# A minibinder at the strand edge of a polyketide cyclase

The binder covers an exposed β-strand edge, a short helical stretch and the connecting loop on a polyketide cyclase from Nitrososphaerota.

Target sequence, possibly a single domain: MVRVTSSKIIDLSQEKIFSGIKDIGKLPTLFPDKYKSFCILEQSDSYILTDEIVSISGKEIKQKVKHTLEPNRMLKSEIIDGDTKGTILVIELNPKSNSRTEIKIDVDIKFGKLGTIFGVFAKHKIKNEINNLIDHFAKTE

Starting binder, 88 residues: MLDLAERTAKKEVKKLKGSKDNPLKKIRMKYERHDDGTRTLQVLYRQKADGKNYAVYVKVVKDKDGKERPTARLKELTEEELEEEEEQ

Modelled complex:
Amino acid sequence: MVRVTSSKIIDLSQEKIFSGIKDIGKLPTLFPDKYKSFCILEQSDSYILTDEIVSISGKEIKQKVKHTLEPNRMLKSEIIDGDTKGTILVIELNPKSNSRTEIKIDVDIKFGKLGTIFGVFAKHKIKNEINNLIDHFAKTE
Amino acid sequence: MLDLAERTAKKEVKKLKGSKDNPLKKIRMKYERHDDGTRTLQVLYRQKADGKNYAVYVKVVKDKDGKERPTARLKELTEEELEEEEEQ
């Protein structure tokens, strides 16, 4: 099991940042080599269900992901089916002021049959992806 | 590639008369990257006021110079056709 955490203070309101976070359909744009298939099966204001095929180190991994949203505060993404079932990503927004917000991303990865040694090698890549995601949310659109 | 596909799909949706006054609700999105380098995007929509359903199908290929070339079509779906698309 591998845990990765990153955070950054952003000069945007939590509402502005969350509007980008909840648009999970942009994930294949942000990570074009990662996603072979990305399908939004169900979507509401508090709940999104996706079927995905992701490529990690040349291996294709099928996964079903449940995304739970608390408006302006949190996105939780849990892999509920697939080889990495039990993996959880949490994005939390903590306001520092009306125009300043801390983004914190915590990832807890279950590799299943991939093993712990491979997980140590993957930790740097996951940290980089998290930091790229934070940097994306830091840019206003 | 997906960003281009999404912009192309939105362009097709804007061709529907009254789409600004009768907005379409996106009910499903499916993106795929194929082994030949082709990328496809399917978006299913429901038009709220009249209950009509639409699918937009976008295909993006790279030419030999690496330029991305999108094609798209829009199709009105019956309820039966919508259910078949959702089962895929």
């Amino acid at each position: 099991m591998v845990r990765v955490t990153s955070s950054k203070i952003i000069d945007l309101s939590q509402e502005k940042i969350f509007s980008g976070i909840k648009d999970i359909g942009k994930l294949p744009t942000l990570f074009p080599d990662k996603y072979k298939s990305f399908c939004i099966l169900e979507q509401s204001d508090s709940y999104i269900l996706t079927d995905e095929i992701v490529s990690i180190s040349g291996k294709e991994i099928k996964q079903k992901v449940k995304h739970t949203l608390e408006p302006n505060r949190m996105l939780k993404s849990e892999i509920i089916d697939g080889d990495t079932k039990g993996t959880i990503l949490v994005i939390e927004l903590n306001p520092k002021s009306n125009s300043r917000t801390e983004i914190k991303i915590d990832v807890d990865i279950k590799f299943g049959k991939l093993g712990t040694i491979f997980g140590v090698f993957a930790k740097h890549k996951i940290k980089n992806e998290i930091n790229n995601l934070i940097d994306h949310f830091a840019k206003t659109e | 590639m997906l960003d281009l596909a999404e912009r192309t799909a939105k362009k097709e949706v804007k061709k529907l008369k009254g789409s600004k006054d009768n907005p379409l609700k996106k009910i499903r999105m499916k993106y795929e990257r194929h082994d030949d380098g082709t990328r496809t995007l399917q978006v299913l929509y429901r038009q709220k006021a009249d209950g009509k359903n639409y699918a937009v199908y976008v295909k993006v290929v790279k030419d030999k110079d690496g330029k991305e070339r999108p094609t798209a079509r829009l199709k009105e779906l019956t309820e039966e056709e919508l259910e078949e698309e959702e089962e895929q």

At the outset, binder Met29, Tyr31 and Arg33 form backbone hydrogen bonds with target Ile40, Phe38 and Lys36, respectively. The binder's N-terminal end lies against target Lys26, Pro28 and Thr29.

All structures and all effects of swaps are computed predictions, not measurements. Each design is made from, and compared with, the best one so far, called the parent.

## The strand edge and the neighboring helix

The thing to know about leucine in place of binder Lys26, with glutamate in place of Lys48, is that the pair is predicted to strengthen the interaction. Lys26 had no lasting contact, whereas leucine rests against target Ile40, a natural hydrophobic partner. Position 48 stays clear of the target, so leucine is the likelier cause, though it is not tested alone. Binder Glu6 loses its salt bridge to target Lys26, but both swaps carry forward.

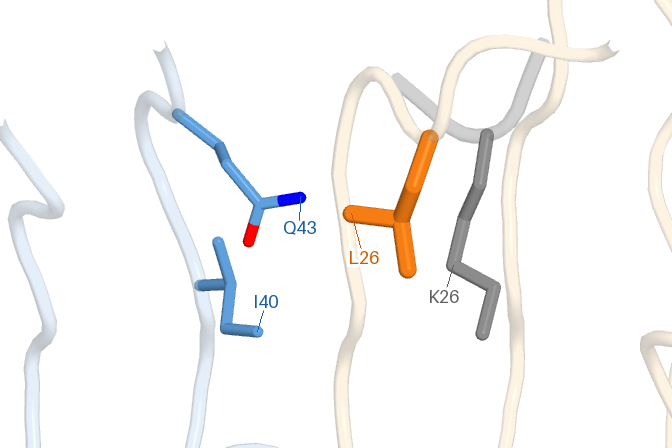
Leucine in place of binder Lys26 near target Ile40 and Gln43, with the old side chain gray, the new one orange and target residues blue. Only one of the repeated predictions is pictured each time, with dashes for its possible hydrogen bonds; only those that persist from model to model count as bonds in the text.

Binding-wise, the design with isoleucine in place of Ala5 and alanine in place of Pro70 is predicted to improve. Ile5 only grazes target Thr29, and position 70 makes no contact. Nearby, binder Glu6 regains its salt bridge and hydrogen-bonds to Thr29, while binder Asp3 trades its salt bridge with target Lys26 for contact with Thr29. The helix may be better seated, through either swap. This becomes the parent.

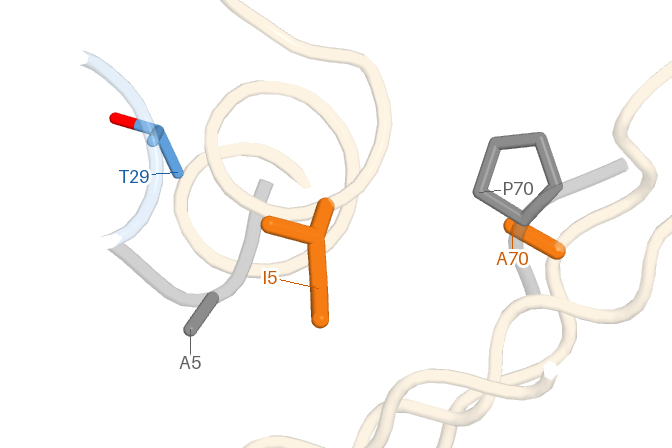
Isoleucine in place of Ala5 and alanine in place of Pro70, with target Thr29 and the old binder overlaid on the new pose.

Scoring leucine in place of Asp3 with isoleucine in place of Lys30 suggests much poorer binding. The new side chains keep the old partners, target Thr29 and Cys39 respectively, though binder Arg28 loses Cys39. Both swaps replace a charge with a hydrophobic group, but the contacts do little to explain so large a drop.

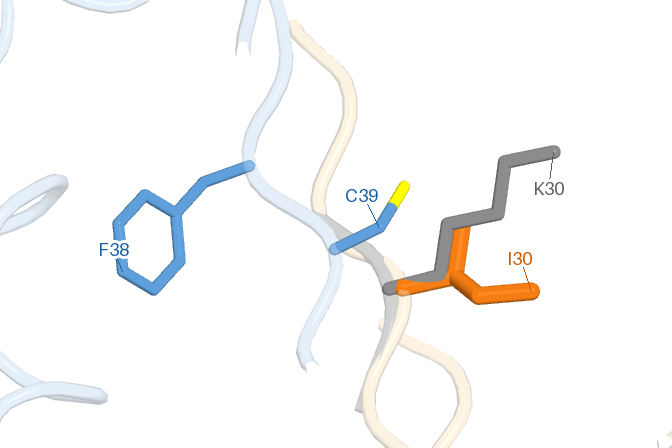
Isoleucine in place of Lys30, with target Phe38 and Cys39.

Once tyrosine stands in place of Leu26 and leucine in place of Arg28, the predicted interaction is badly undermined. Leu26 lay against target Ile40 and Gln43; tyrosine merely brushes Gln43. Leu28 gives up arginine's contact with target Cys39 and only skims Ile40 and Leu41. The ring may be too bulky, or the leucine too short.

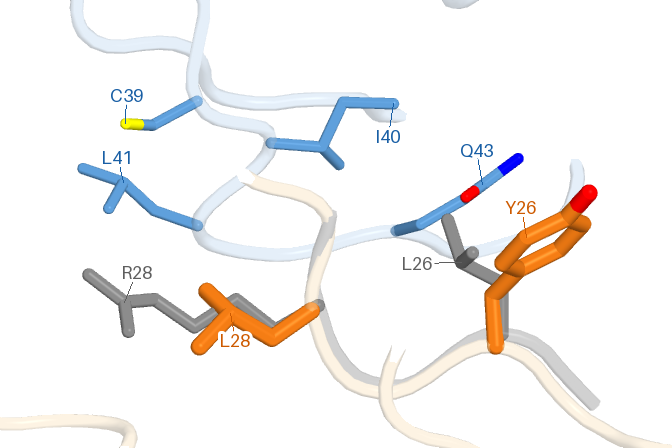
Tyrosine in place of Leu26 and leucine in place of Arg28, with target Cys39, Ile40, Leu41 and Gln43.

## The binder's first helix

Following the introduction of lysine in place of Ile5 and aspartate in place of Glu6, the complex is predicted to be less stable. Neither new residue holds a contact. Glu6's links to target Lys26 and Thr29 vanish, and binder Asp3 also leaves Thr29, so this end of the binder seems to loosen. The parent stays.

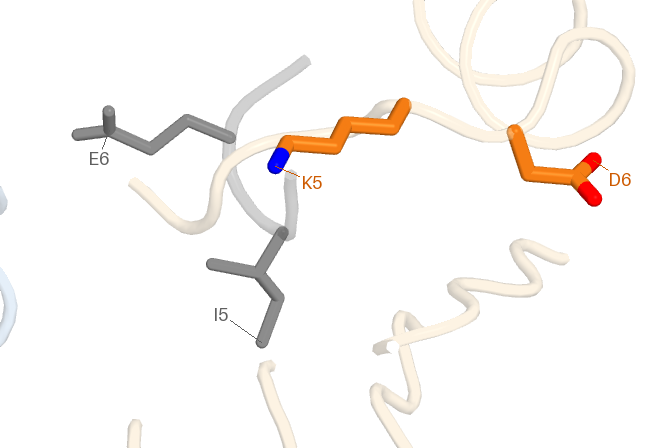
Aspartate in place of Glu6 and lysine in place of Ile5, with the old binder overlaid on the new pose.

With aspartate in place of Glu6 alone, the thing to know is that the predicted interaction strengthens. The shorter side chain gives up the salt bridge but still lies against target Lys26 and hydrogen-bonds to Thr29, perhaps with less flexibility to lose on binding. This points to Lys5 as the previous design's problem, possibly because it brings positive charge toward target Lys26. Asp6 joins the parent.

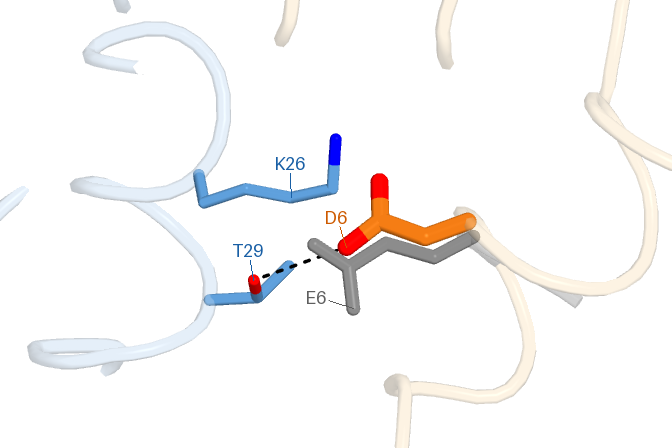
Aspartate in place of Glu6, with target Lys26 and Thr29.

## The binder's strands and loops

In binding terms, leucine in place of Ile27 with arginine in place of Gln42 is predicted to change little. Binder Ile27 only skimmed target Ile40 and Leu41, and leucine still skims Leu41. Position 42 makes no contact either way. Binder Arg28 loses target Cys39 at no evident cost, and the parent is kept.

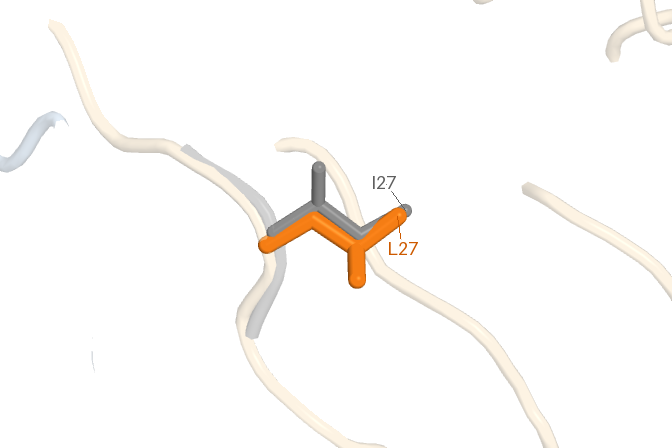
Leucine in place of Ile27, with no target residue close enough to draw.

Scoring glycine in place of Asp63 suggests essentially unchanged binding. Neither residue engages the target from this spot in the binder's third strand. Glycine often destabilizes strands, however, and an unchanged interface says little about folding.

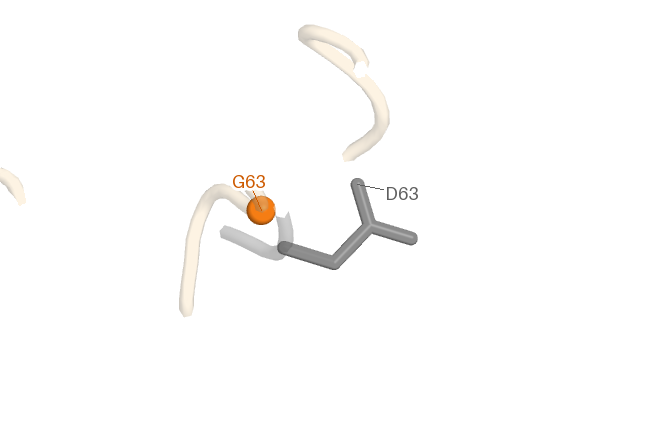
Glycine in place of Asp63, with no target residue close enough to draw.

Once arginine is in place of Lys14 and glutamate in place of Asp21, the predicted interaction remains much as in the parent. These binder positions, in the first helix and a loop, keep their charges and stay off the target. Neither swap is retained.

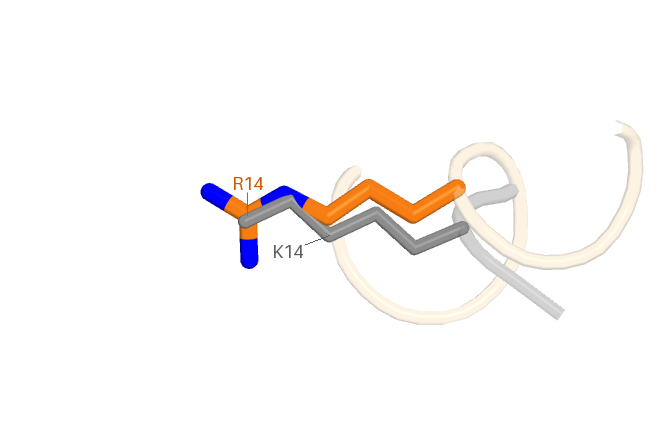
Arginine in place of Lys14, with no target residue close enough to draw.

## Along the paired strand

With isoleucine in place of Leu26 and phenylalanine in place of Met29, the modelled complex is far less stable. Ile26 loses target Ile40 and only brushes Gln43, suggesting that shape matters beyond hydrophobicity. Phe29 keeps methionine's backbone bond and its contacts with target Gly25, Phe38 and Ile40, though a rigid ring may fit them less well. Binder Asp6 also loses its hydrogen bond to target Thr29.

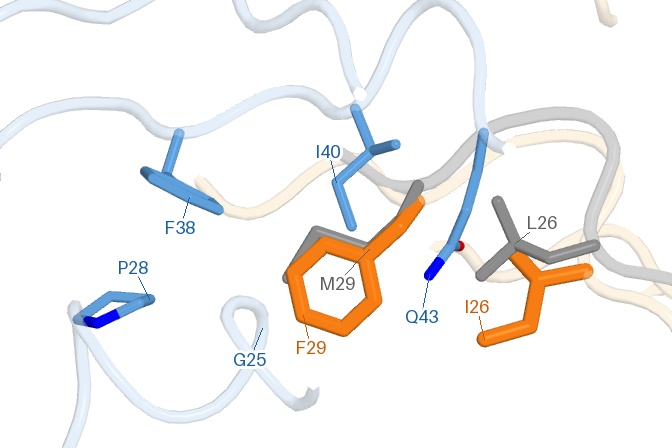
Phenylalanine in place of Met29 and isoleucine in place of Leu26, with target Gly25, Pro28, Phe38, Ile40 and Gln43.

The thing to know about arginine in place of Met29, with isoleucine in place of Tyr31, is that predicted binding weakens sharply. The backbone bonds survive, and Ile31 touches target Pro28 and Phe38. Arg29, however, keeps only target Ile40, losing Gly25 and Phe38; a charged tip probably suits this nonpolar patch poorly. Binder Asp6 and Leu26 lose their contacts too.

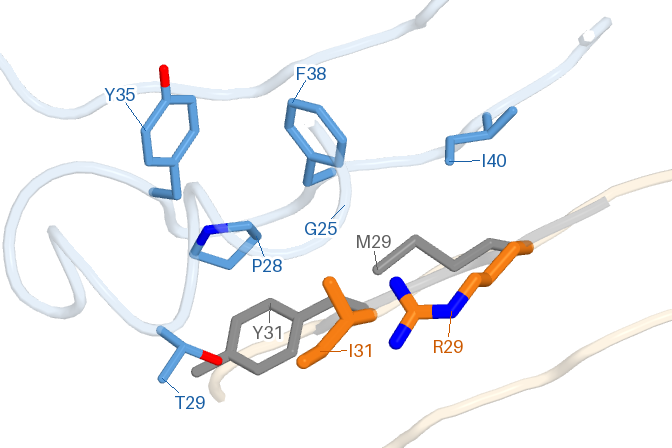
Arginine in place of Met29 and isoleucine in place of Tyr31, with target Gly25, Pro28, Thr29, Tyr35, Phe38 and Ile40.

For binding, glutamate in place of Arg33 with lysine in place of Asp35 is a large predicted setback. Binder Arg33 hydrogen-bonded to the backbone of target Pro32 and Tyr35, while Asp35 formed a salt bridge with target Lys36. Glu33 takes over that bridge but cannot donate hydrogen bonds to backbone carbonyls, and Lys35 finds no partner. Relocating the bridge apparently does not make up for these losses.

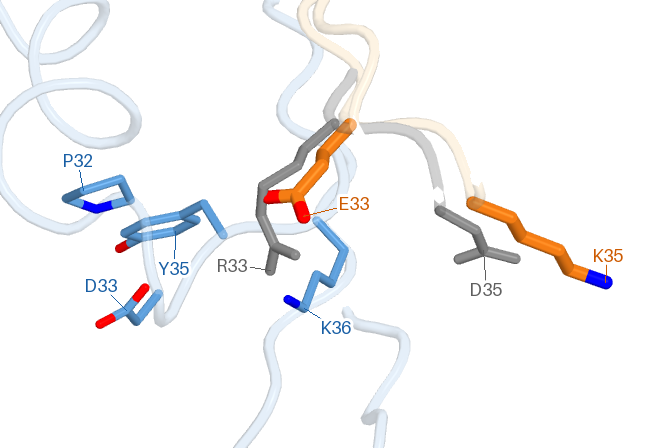
Glutamate in place of Arg33 and lysine in place of Asp35, with target Pro32, Asp33, Tyr35 and Lys36.

Scoring phenylalanine in place of His34 suggests about the same binding. Although this binder position sits between two interface residues, neither ring makes lasting contact with the target. The parent keeps histidine.

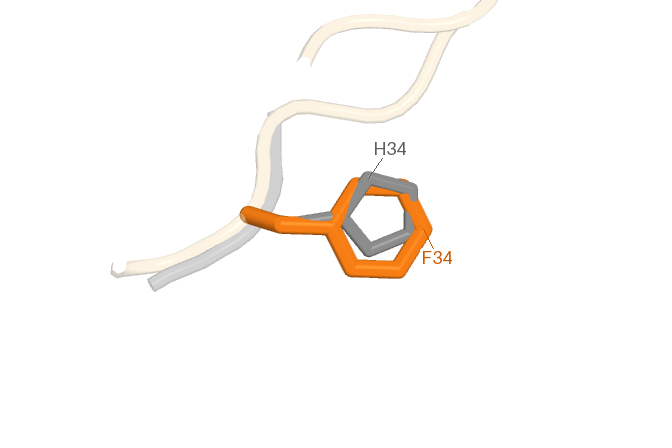
Phenylalanine in place of His34, with no target residue close enough to draw.

## The helix contacts and the strand's side chains

Once glutamate is in place of Lys10, the predicted interaction is roughly preserved. The binder's lysine had no lasting contact, and glutamate only just reaches target Lys26. Opposite charges attract, but so glancing an encounter seems to add little, and the swap is not kept.

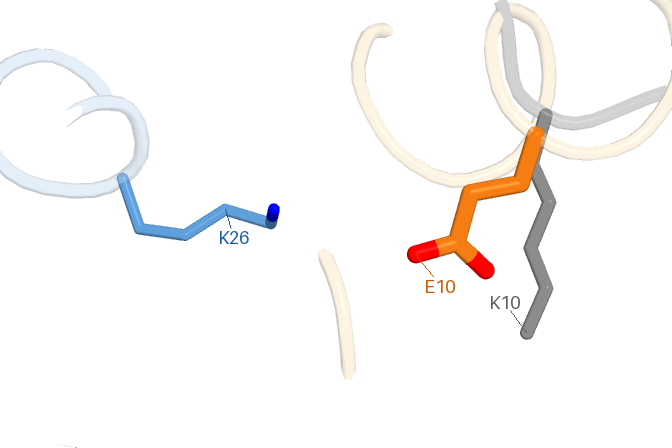
Glutamate in place of Lys10, with target Lys26.

Following the change to histidine in place of Ile5 and isoleucine in place of Met29, the complex is predicted to be much less stable. The shorter, branched Ile29 holds target Ile40 but misses Gly25 and Phe38. His5 makes no contact, and binder Asp3 and Asp6 both disengage, echoing the Lys5 design. Either swap could be responsible.

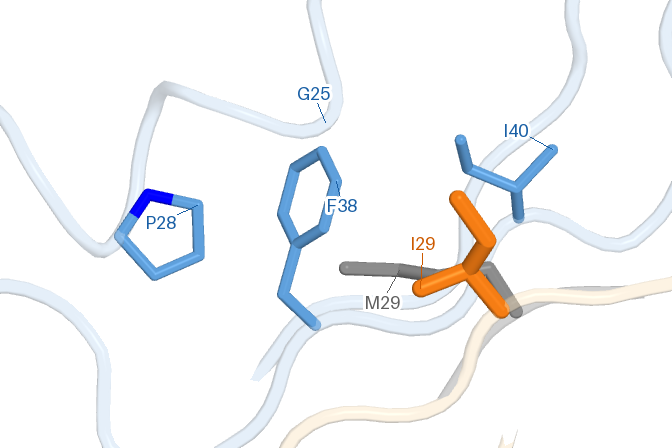
Isoleucine in place of Met29, with target Gly25, Pro28, Phe38 and Ile40.

The thing to know about valine in place of Leu2, with aspartate in place of Glu32, is that predicted binding hardly moves. Valine loses leucine's contact with target Lys26. Asp32 hydrogen-bonds to target Ser37, where glutamate only grazed Lys36 and Ser37. These effects may cancel, or both may be small; the parent stands.

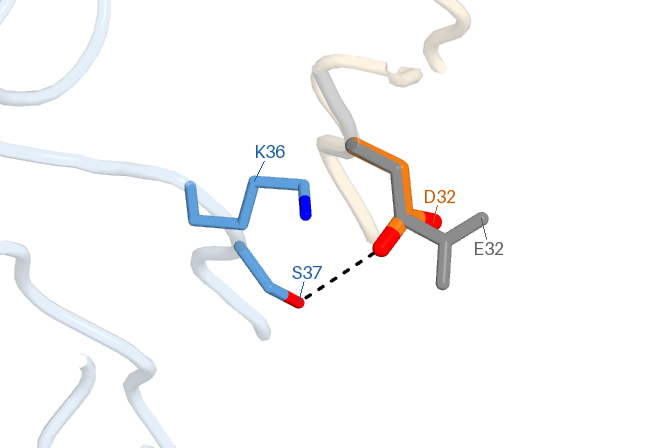
Aspartate in place of Glu32, with target Lys36 and Ser37.

Binding-wise, the design with glutamate in place of Asp3 and arginine in place of Lys30 is predicted to be impaired. Glu3 loses target Thr29. Arg30 still touches target Cys39, but binder Arg28 no longer does, and binder Lys10 comes close to the like-charged target Lys26. Both swaps preserve charge, so length or shape probably matters at one position or both.

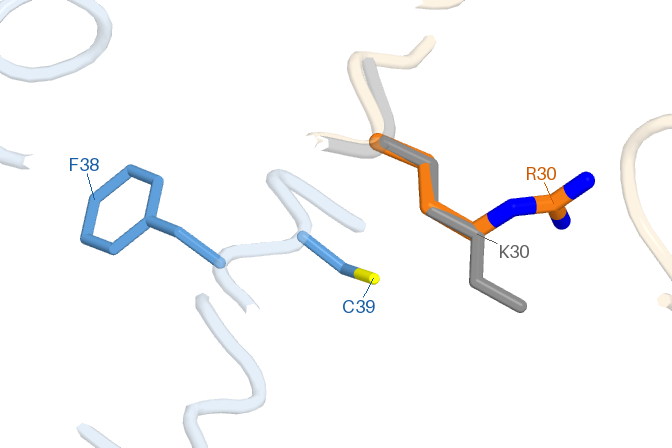
Arginine in place of Lys30, with target Phe38 and Cys39.

Scoring valine in place of Tyr31 with asparagine in place of Glu32 suggests far poorer binding. Val31 retains contact with target Pro28 and the backbone bond to Phe38, while Asn32 gains a hydrogen bond to target Ser37. Binder Arg33 shifts a hydrogen bond from target Tyr35 to Asp33. These contacts do not explain the drop, though valine may cover Pro28 less fully than a ring.

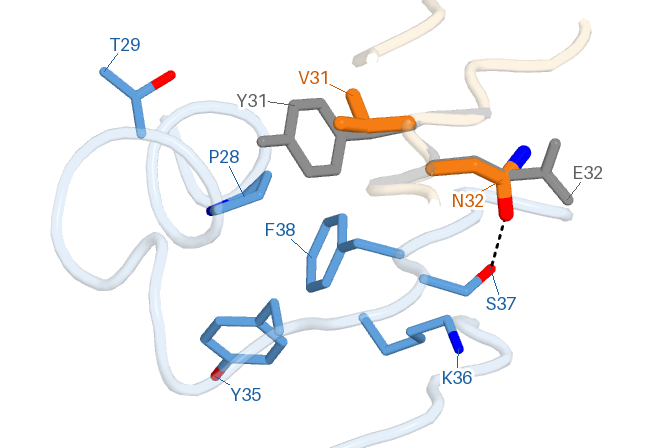
Valine in place of Tyr31 and asparagine in place of Glu32, with target Pro28, Thr29, Tyr35, Lys36, Ser37 and Phe38.

Once tyrosine is in place of Leu26 and glutamate in place of Asp35, the modelled interaction is severely undermined. Tyrosine again leaves target Ile40 and just brushes Gln43. Glu35 keeps its charge but loses the salt bridge, only grazing target Lys36. Both designs containing Tyr26 fare badly, which casts suspicion on it without isolating it.

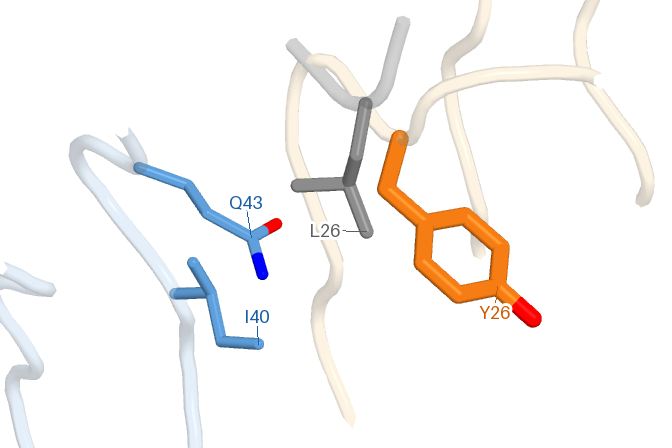
Tyrosine in place of Leu26, with target Ile40 and Gln43.

## The whole interface

The best design overall is the parent that gained Asp6, which also carries Ile5, Leu26, Glu48 and Ala70. Its predicted binding is far better than the starting binder's, and its interface is modelled with confidence.

Final binder: MLDLIDRTAKKEVKKLKGSKDNPLKLIRMKYERHDDGTRTLQVLYRQEADGKNYAVYVKVVKDKDGKERATARLKELTEEELEEEEEQ

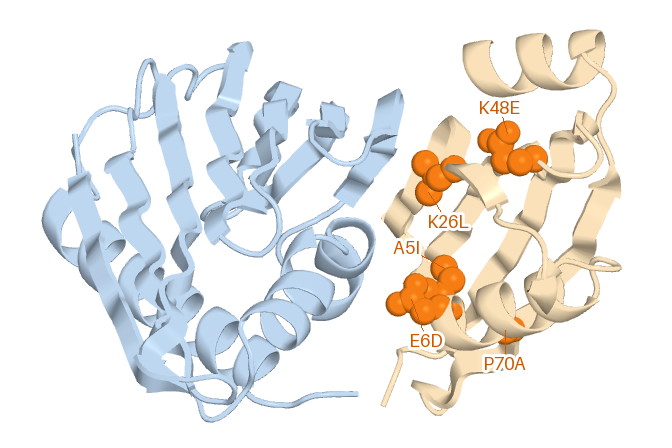
The final complex, with the target pale blue, the binder pale orange and side chains that differ from the start as orange spheres.

The predictions favor a binder strand paired with target Lys36, Phe38 and Ile40 and carrying well-matched side chains. Leucine at binder position 26 meets target Ile40, flexible methionine at 29 spans Gly25, Phe38 and Ile40, and tyrosine at 31 covers Pro28. Binder Arg28 and Lys30 lie against target Cys39. Arginine at 33 donates hydrogen bonds to the target's loop backbone, and aspartate at 35 pairs with target Lys36.

Against target Lys26 and Thr29, the predictions favor short acidic side chains at binder positions 3 and 6, with isoleucine at 5. Aspartate at 6 is the one gain traced to a single swap.

The predictions argue against lysine at binder position 5, tyrosine or isoleucine at 26, replacing Met29 or Tyr31, and reversing the charges at 33 and 35, although these all come from paired swaps. Matching a charge or keeping a backbone bond is not enough: this surface appears to want the fitting length and shape as well.